# Tuning a nanobody against an archaeal SWIM-type domain protein

The target, a SWIM-type domain-containing protein from Archaea: MGLERMSQKAFKLVKQGRVVKMDNDRYEVVGDHGIYTVARNNAGKLHCTCQGFQTRGRCSHVVAVMIYEAERRRRRKKDVEEKWWNMGEF

The starting binder, a 125-residue nanobody: QVQLVETGGGLVQAGGSLRLSCAASGRTSSIDSMAWFRQAPGTEREFVALIYRNGRAFYADSVKGRFVISRDNDKNMAYLQMNSLKSEDTAIYYCGAYDYYSYSSGSIQGRIQYWGQGTQVTVSS

Predicted complex (target, then binder):
């Protein structure tokens, strides 16, 4: 599977709310037919328990978690900016 | 170590509603996810709904929009509100659960560590 198609699948997974944060550094990705665990190792690199990742070192589930995390970082940054603007109005 | 007991099954007319409950007891603190499955005679057990500890829920396409799964973490309960029931919903409904620290990939059914004994739901036309 090419990187572009993998990314398109990953965006769909995130849009559909299929990335579930379990705890620090661990996620479950809910597919149509199964659940896949994505977690960070000690080096901070995301790994997935799915066959595709174990075979090829990459999968749409890991990309989906990366997108999920990036979106949450962006949202947190926006919230902080809004808080600063609101505090400045007092 | 964990026991699951389903209640609320029974006979209901098509178009009606029914609410199932699943009570978990024992070493329940490790349970992250609870689920409902069903099995009609002559078929394989089929996934109905899954709910995570944080409340995120997922449904089989055949029940989406008609069934609502919920849970009460303090009481270790899961519920299945079944609306607009059809004859094809007739089955034994099973509660299932799996632990927070499970690291397996696979089918939702294959991840279930604890099963209840089931409760019969019969939808009459």
């Amino acid at each position: 599977m090419g990187l572009e198609r993998m990314s398109q699948k990953a965006f769909k997974l995130v849009k559909q709310g299929r990335v579930v944060k379990m705890d620090n550094d661990r996620y479950e990705v809910v597919g149509d037919h199964g659940i896949y665990t994505v977690a960070r190792n000690n080096a901070g690199k995301l790994h997935c328990t799915c066959q595709g990742f174990q075979t090829r070192g990459r999968c749409s589930h890991v990309v989906a978690v990366m997108i999920y995390e990036a979106e949450r970082r962006r949202r947190r940054k926006k919230d902080v900016e809004e808080k600063w603007w609101n505090m400045g109005e007092f | 170590q964990v026991q699951l007991v389903e209640t609320g099954g029974g006979l209901v007319q098509a178009g009606g509603s029914l609410r199932l409950s699943c009570a978990a007891s024992g070493r329940t603190s490790s349970i992250d996810s609870m689920a409902w499955f069903r099995q009609a005679p002559g078929t394989e057990r089929e996934f109905v709904a899954l709910i995570y500890r944080n409340g995120r829920a997922f449904y089989a396409d055949s029940v989406k929009g008609r069934f609502v799964i919920s849970r009460d973490n303090d009481k270790n309960m899961a519920y299945l509100q079944m609306n607009s029931l059809k004859s094809e919903d007739t089955a034994i409904y099973y509660c299932g659960a799996y632990d927070y620290y499970s690291y397996s990939s696979g089918s939702i059914q294959g991840r279930i560590q604890y099963w209840g004994q089931g409760t019969q739901v019969t939808v009459s036309s």

Residues are numbered sequentially along each chain, not by an antibody scheme. All structures and binding changes here came from prediction, with nothing measured at the bench.

The site covered target strands carrying Val20, Met22, Arg26, Glu28, Val30, Ile35 and Thr37, plus loops at Gly17–Arg18 and Gly31–Gly34. In the starting model, the binder's CDR2 laid Tyr52 and Phe58 over Val20 and Val30. From CDR3, Tyr98 and Arg111 engaged the target's Glu28, while Ile108 rested on Ile35.

Each candidate was made from, and compared with, the best design up to that point, called the parent sequence.

## 1. Leu50 to tryptophan

Tryptophan in place of the binder's Leu50 was predicted to destabilize the complex. This CDR2 leucine had only grazed the target's Ile35, and tryptophan made fuller contact. That does not explain the loss, though the bulky ring may have been hard to accommodate. Leucine stayed.

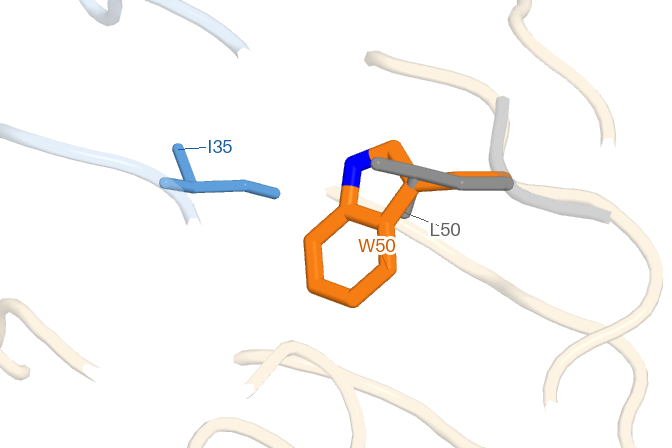
Leu50 to tryptophan beside target Ile35, with the old side chain in gray, the new one in orange and target residues in blue. Only one of the repeated predictions is pictured each time, with dashes for its possible hydrogen bonds; the discussion ignores those that don't recur across predictions.

## 2. Tyr52 to phenylalanine

With phenylalanine in place of Tyr52 in CDR2, predicted affinity rose. The ring still covered the target's Val20, Met22, Glu28 and Val30, but the hydrogen bond to Glu28 went with the hydroxyl. Elsewhere, the binder's Asp32 gained a salt bridge to Arg26, and its Tyr100 let go of Met22 and Asp23.

Burying a hydroxyl costs its interactions with water, so a plain ring may have suited this largely nonpolar patch better. This candidate became the parent sequence.

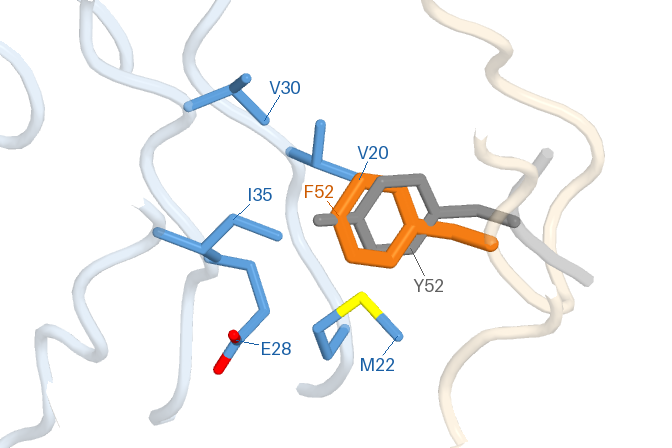
Tyr52 to phenylalanine, with target Val20, Met22, Glu28, Val30 and Ile35.

## 3. Phe52 to arginine

Arginine in place of Phe52 was strongly disfavored by the calculation. No reliable binding arrangement emerged, so there were no new contacts to inspect. Although the target's Glu28 offered an opposite charge, a flexible, charged chain was probably a poor cover for the valines and methionine around it. Phe52 was retained.

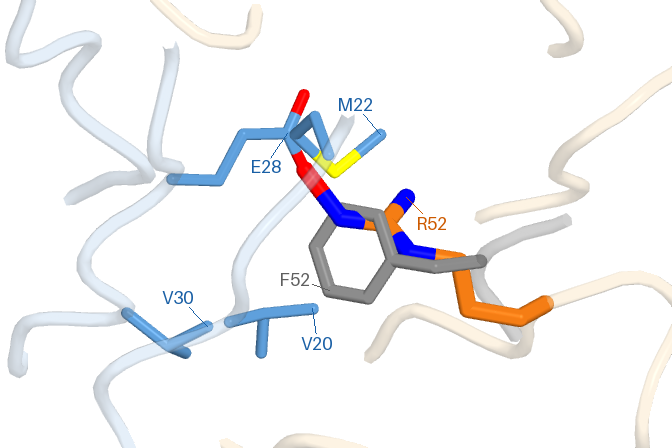
Phe52 to arginine, with target Val20, Met22, Glu28 and Val30.

## 4. Ile108 to phenylalanine

Phenylalanine in place of Ile108 in CDR3 was expected to enhance affinity. Isoleucine had touched the target's Gly34 and Ile35, and the ring extended that reach to Val30, Asp32 and His33. The binder's Ser105 also gained a hydrogen bond to the backbone of Thr49. Broader coverage of the target loop plausibly helped here, and the mutation was carried forward.

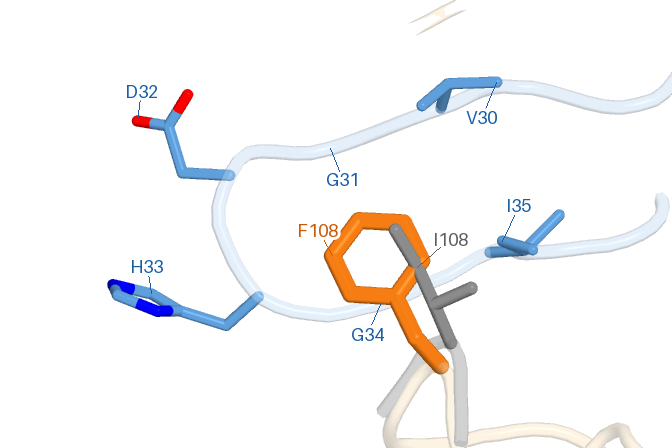
Ile108 to phenylalanine, with the target stretch from Val30 to Ile35.

## 5. Phe58 to valine and Arg111 to tyrosine

A candidate with valine in place of Phe58 and tyrosine in place of Arg111 ranked far worse, and the model could not place it with confidence. In the parent sequence, Phe58 spanned the target's Gly17, Arg18, Val20 and Val30. Arg111 formed a salt bridge with Glu28, hydrogen-bonded to Thr37 and leaned on Ile35. Losing either the broad ring or the charge could have been responsible, and neither mutation was kept.

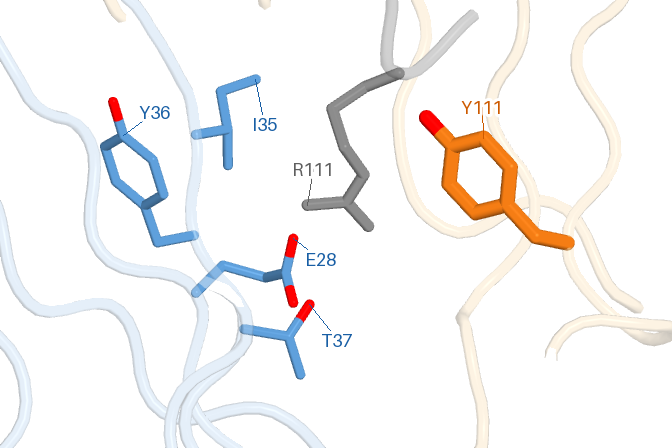
Arg111 to tyrosine, laid onto the parent's pose, with target Glu28, Ile35, Tyr36 and Thr37.

## 6. Asp32 to valine and Phe58 to histidine

Predicted affinity fell with valine in place of the binder's Asp32 and histidine in place of Phe58. Valine kept this CDR1 position against the target's Met22 and removed a like-charge approach to Glu28, but gave up the salt bridge to Arg26. Histidine, smaller and more polar than phenylalanine, held Arg18 and Val30 while losing Gly17 and Val20.

New hydrogen bonds from the binder's Tyr100 evidently did not compensate. The two mutations' effects could not be separated, and both were dropped.

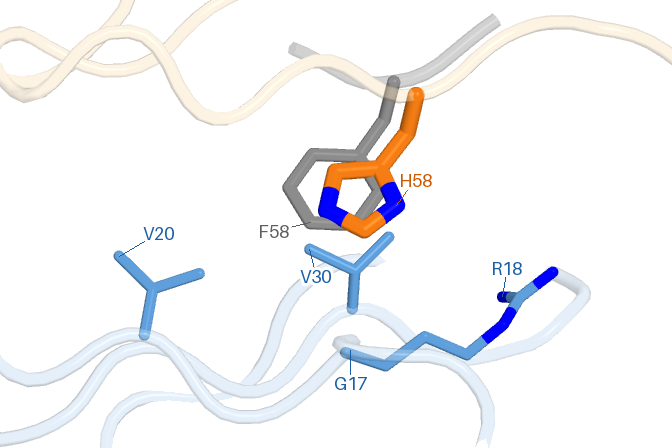
Phe58 to histidine, with target Gly17, Arg18, Val20 and Val30.

## 7. Leu50 to lysine and Tyr98 to leucine

Lysine in place of Leu50, together with leucine in place of Tyr98, was predicted to destabilize the complex severely. The calculation found no convincing pose. Both original residues had touched the target's Ile35, and Tyr98 had also hydrogen-bonded to Glu28. The pair put a charge beside a hydrophobic residue and removed a hydrogen-bond donor, either of which could be costly. The parent sequence stood.

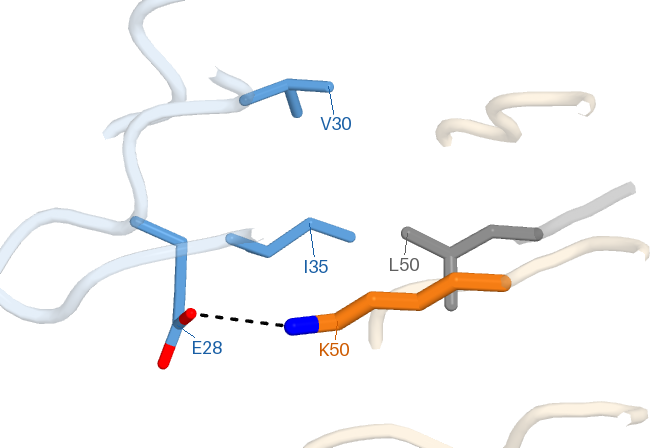
Leu50 to lysine, with target Glu28, Val30 and Ile35.

## 8. Arg111 to isoleucine

Isoleucine in place of Arg111 was expected to reduce affinity sharply. It merely rested against the target's Thr37, without the arginine's hydrogen bond there, its salt bridge to Glu28 or its contact with Ile35. The binder's Tyr98 lost its own bond to Glu28 as well. As a lone mutation, this suggested that the long, positive side chain anchored the polar network around Glu28. Arginine remained.

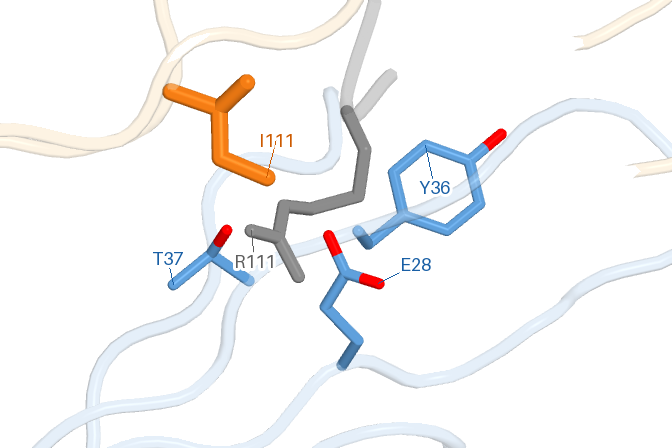
Arg111 to isoleucine, with the parent laid onto the new pose and target Glu28, Tyr36 and Thr37.

## 9. Leu50 to tyrosine

With tyrosine in place of Leu50, the design ranked far worse. The new residue kept contact with the target's Ile35, reached Val30 and hydrogen-bonded to Glu28. However, the binder's Tyr98 lost its bond to Glu28, Phe58 left Arg18, and Asp32 left Met22. The ring seemed to gain contacts at its neighbors' expense. Together with the tryptophan result, this pointed to limited room, and Leu50 was kept.

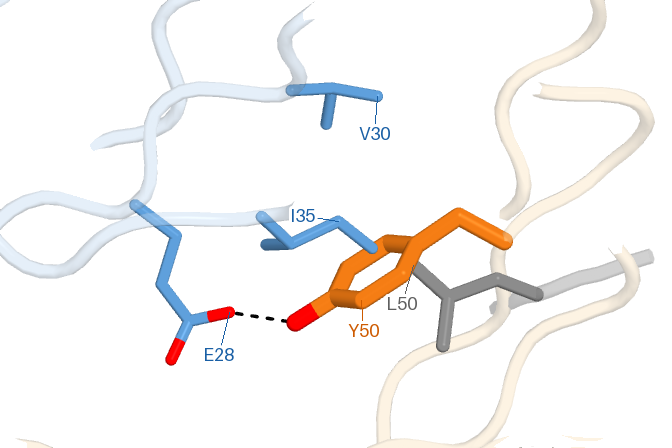
Leu50 to tyrosine, with target Glu28, Val30 and Ile35.

## 10. Ser104 to leucine and Ile112 to tyrosine

Leucine in place of Ser104 and tyrosine in place of Ile112, both in CDR3, were together predicted to stabilize the complex. Neither original residue had a persistent target contact, and Leu104 made none either. Tyr112 reached the target's Ile35, while the binder's Tyr98 settled against Glu28.

Extra cover for Ile35 is a plausible explanation, but leucine could have influenced the loop's shape, and neither mutation was tested alone. Both entered the parent sequence.

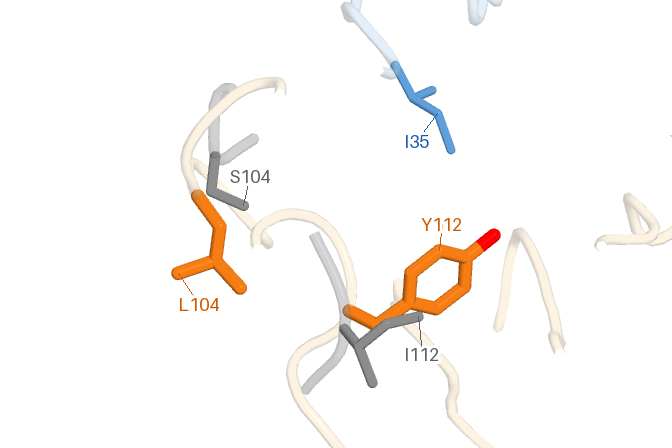
Ile112 to tyrosine and Ser104 to leucine, with target Ile35.

## 11. Phe108 to aspartate

The calculation disfavored aspartate in place of Phe108. Where the ring had spread across the target's Val30 and Asp32–Ile35, aspartate only brushed His33, Gly34 and Ile35. The binder's Arg111 also lost contact with Ile35, although Arg56 gained a hydrogen bond to the backbone of Gln16. A negative charge was probably unwelcome beside hydrophobic Ile35 and a loop with its own aspartate. The mutation was discarded.

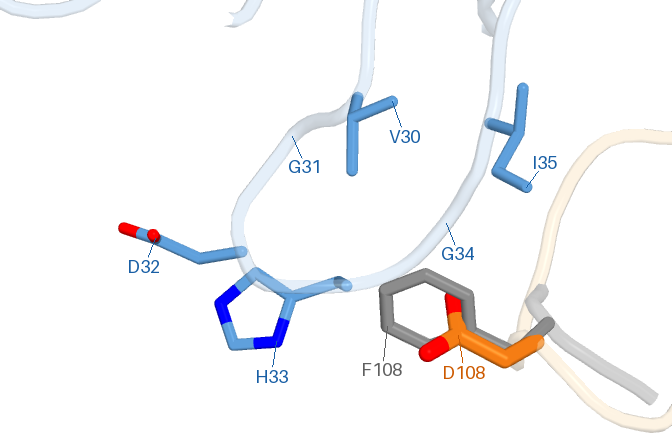
Phe108 to aspartate, with target residues Val30 through Ile35.

## 12. Phe52 to tyrosine and Phe58 to isoleucine

Predicted affinity fell steeply with tyrosine in place of Phe52 and isoleucine in place of Phe58. The nanobody took a different pose, in which Tyr52 regained its hydrogen bond to the target's Glu28 but lost Val30. Ile58 only skimmed the surface that phenylalanine had covered. Tyrosine had already ranked below phenylalanine at position 52, so the loss could not be assigned to isoleucine alone. Both phenylalanines stayed.

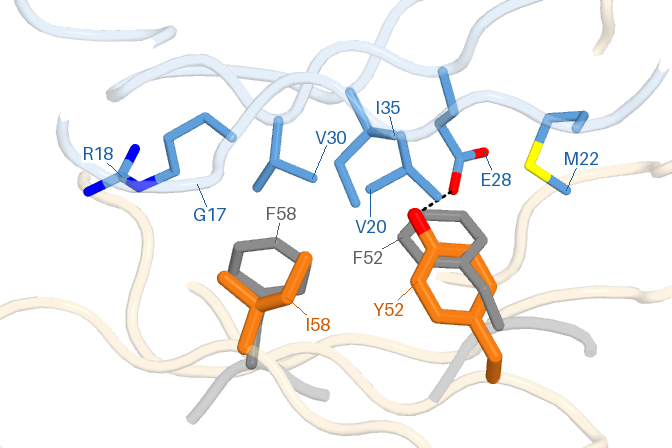
Phe52 to tyrosine and Phe58 to isoleucine, with target residues including Gly17, Arg18, Val20, Met22, Glu28 and Val30.

## 13. Arg53 to glycine

Glycine in place of Arg53 in CDR2 ranked worse. The arginine had lain against the target's Met22, despite sitting near the like charge of Arg26, whereas glycine made no lasting contact. Any relief from repulsion was apparently outweighed by the lost packing or a more flexible loop. Arg53 was retained.

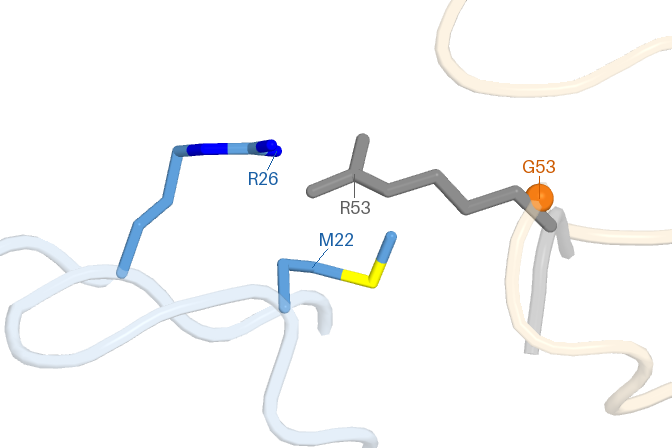
Arg53 to glycine, with target Met22 and Arg26.

## 14. Phe108 to valine and Tyr112 to leucine

Valine in place of Phe108, combined with leucine in place of Tyr112, was expected to reduce affinity greatly. The pose shifted, leaving Val108 against the target's Thr49, off its former loop, and Leu112 without a consistent partner. The binder's Phe52 picked up Ile35, but Tyr98 no longer lay against Ile35 or Glu28. Removing both rings at once may have loosened CDR3's hold around Ile35. The parent sequence was unchanged.

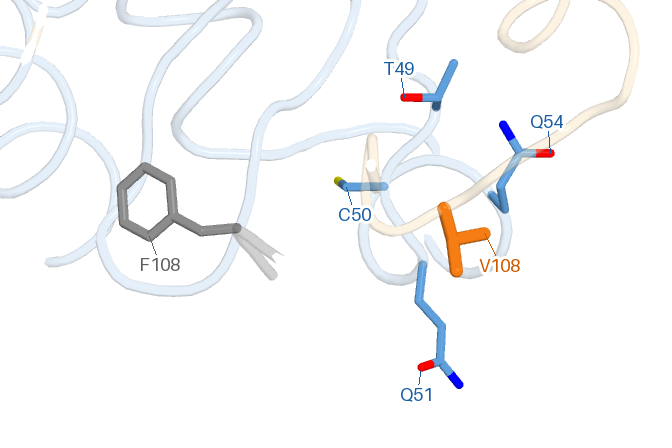
Phe108 to valine, with the parent laid onto the new pose and target Thr49, Cys50, Gln51 and Gln54.

## 15. Phe108 to isoleucine

Isoleucine in place of Phe108 left predicted affinity about level. Contact shrank back to the target's Gly34 and Ile35, yet the advantage that phenylalanine had shown in candidate 4 did not reappear. With Leu104 and Tyr112 now present, the ring's extra reach may have mattered less. The parent sequence kept Phe108.

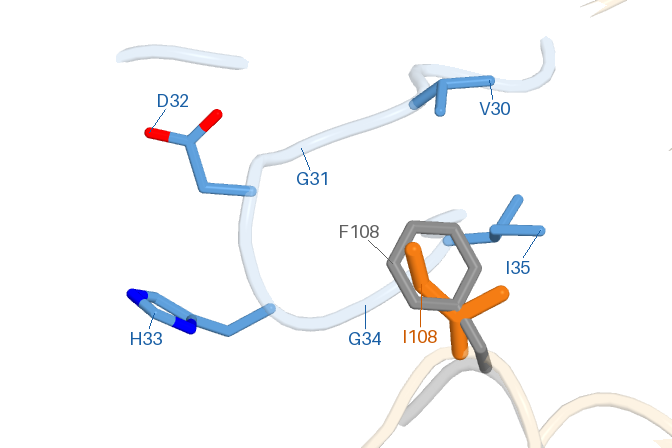
Phe108 to isoleucine, with the target segment from Val30 to Ile35.

## 16. Phe52 to glycine

The calculation heavily disfavored glycine in place of Phe52, and no dependable model of the complex resulted. Glycine had no side chain to lay over the target's Val20, Met22, Glu28 and Val30. Alongside the arginine and tyrosine results, this suggested a need for both bulk and nonpolar character. Phenylalanine remained.

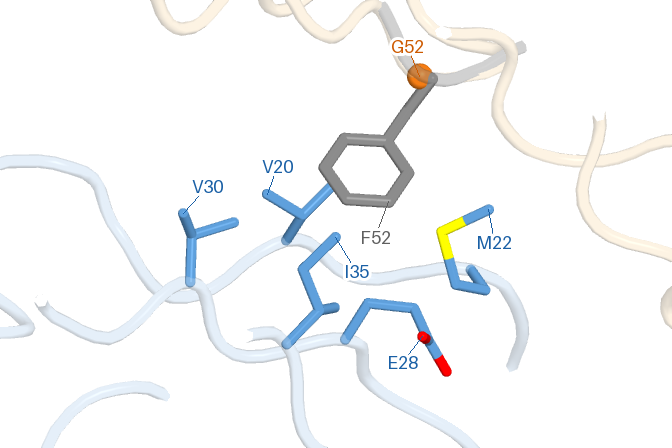
Phe52 to glycine, laid onto the parent's pose, with target Val20, Met22, Glu28, Val30 and Ile35.

## 17. Arg56 to threonine and Phe108 to threonine

A candidate with threonine in place of both Arg56 and Phe108 ranked about the same as the parent sequence. In CDR2, Thr56 kept contact with the target's Val20 but lost the hydrogen bond to Gly17's backbone. Thr108 covered less of the target, though it touched Ile35 and formed a backbone-to-backbone hydrogen bond with His33. Both positions may have been tolerant, or the effects may have canceled. Neither mutation was adopted.

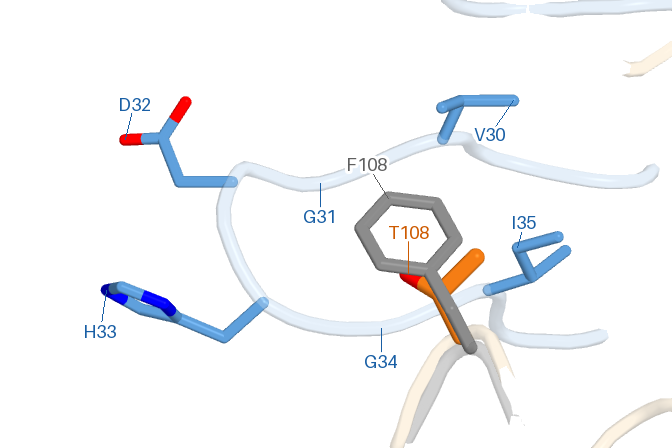
Phe108 to threonine, with target Val30, Gly31, Asp32, His33, Gly34 and Ile35.

## The final design

The best design overall was candidate 10: QVQLVETGGGLVQAGGSLRLSCAASGRTSSIDSMAWFRQAPGTEREFVALIFRNGRAFYADSVKGRFVISRDNDKNMAYLQMNSLKSEDTAIYYCGAYDYYSYLSGSFQGRYQYWGQGTQVTVSS

It carried phenylalanine in place of Tyr52 and Ile108, leucine in place of Ser104, and tyrosine in place of Ile112. It ranked far better than the starting nanobody, and its interface was predicted with confidence.

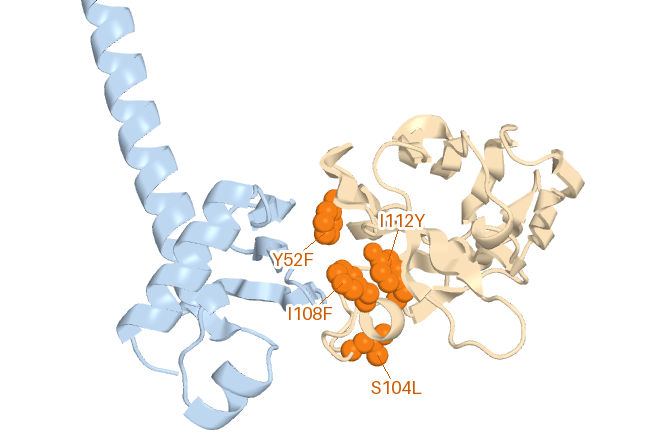
The final complex, with the target in pale blue, the binder in pale orange and side chains that differ from the start as orange spheres.

## What this target wants from a binder

The predictions favored nonpolar aromatic cover for the target's Val20, Met22 and Val30. At binder position 52, phenylalanine ranked above tyrosine and far above arginine or glycine. Phe58 also looked worth keeping, although its replacements were only tested alongside other mutations. Arg53, lying against Met22, was preferred to glycine.

At the target's Glu28, the calculations favored a long, positive partner, Arg111, with Tyr98 adding a hydrogen bond. Extra bonds to Glu28 from tyrosine at position 50 or 52 brought no predicted benefit.

Around the target's Ile35, the favored arrangement was a modest leucine at binder position 50, Tyr112 (introduced with Leu104) and an uncharged residue at 108. Phenylalanine helped at 108 initially, but isoleucine later matched it, as did threonine when paired with Thr56. The predictions argued against large rings at 50, aspartate at 108, and giving up the rings at 108 and 112 together.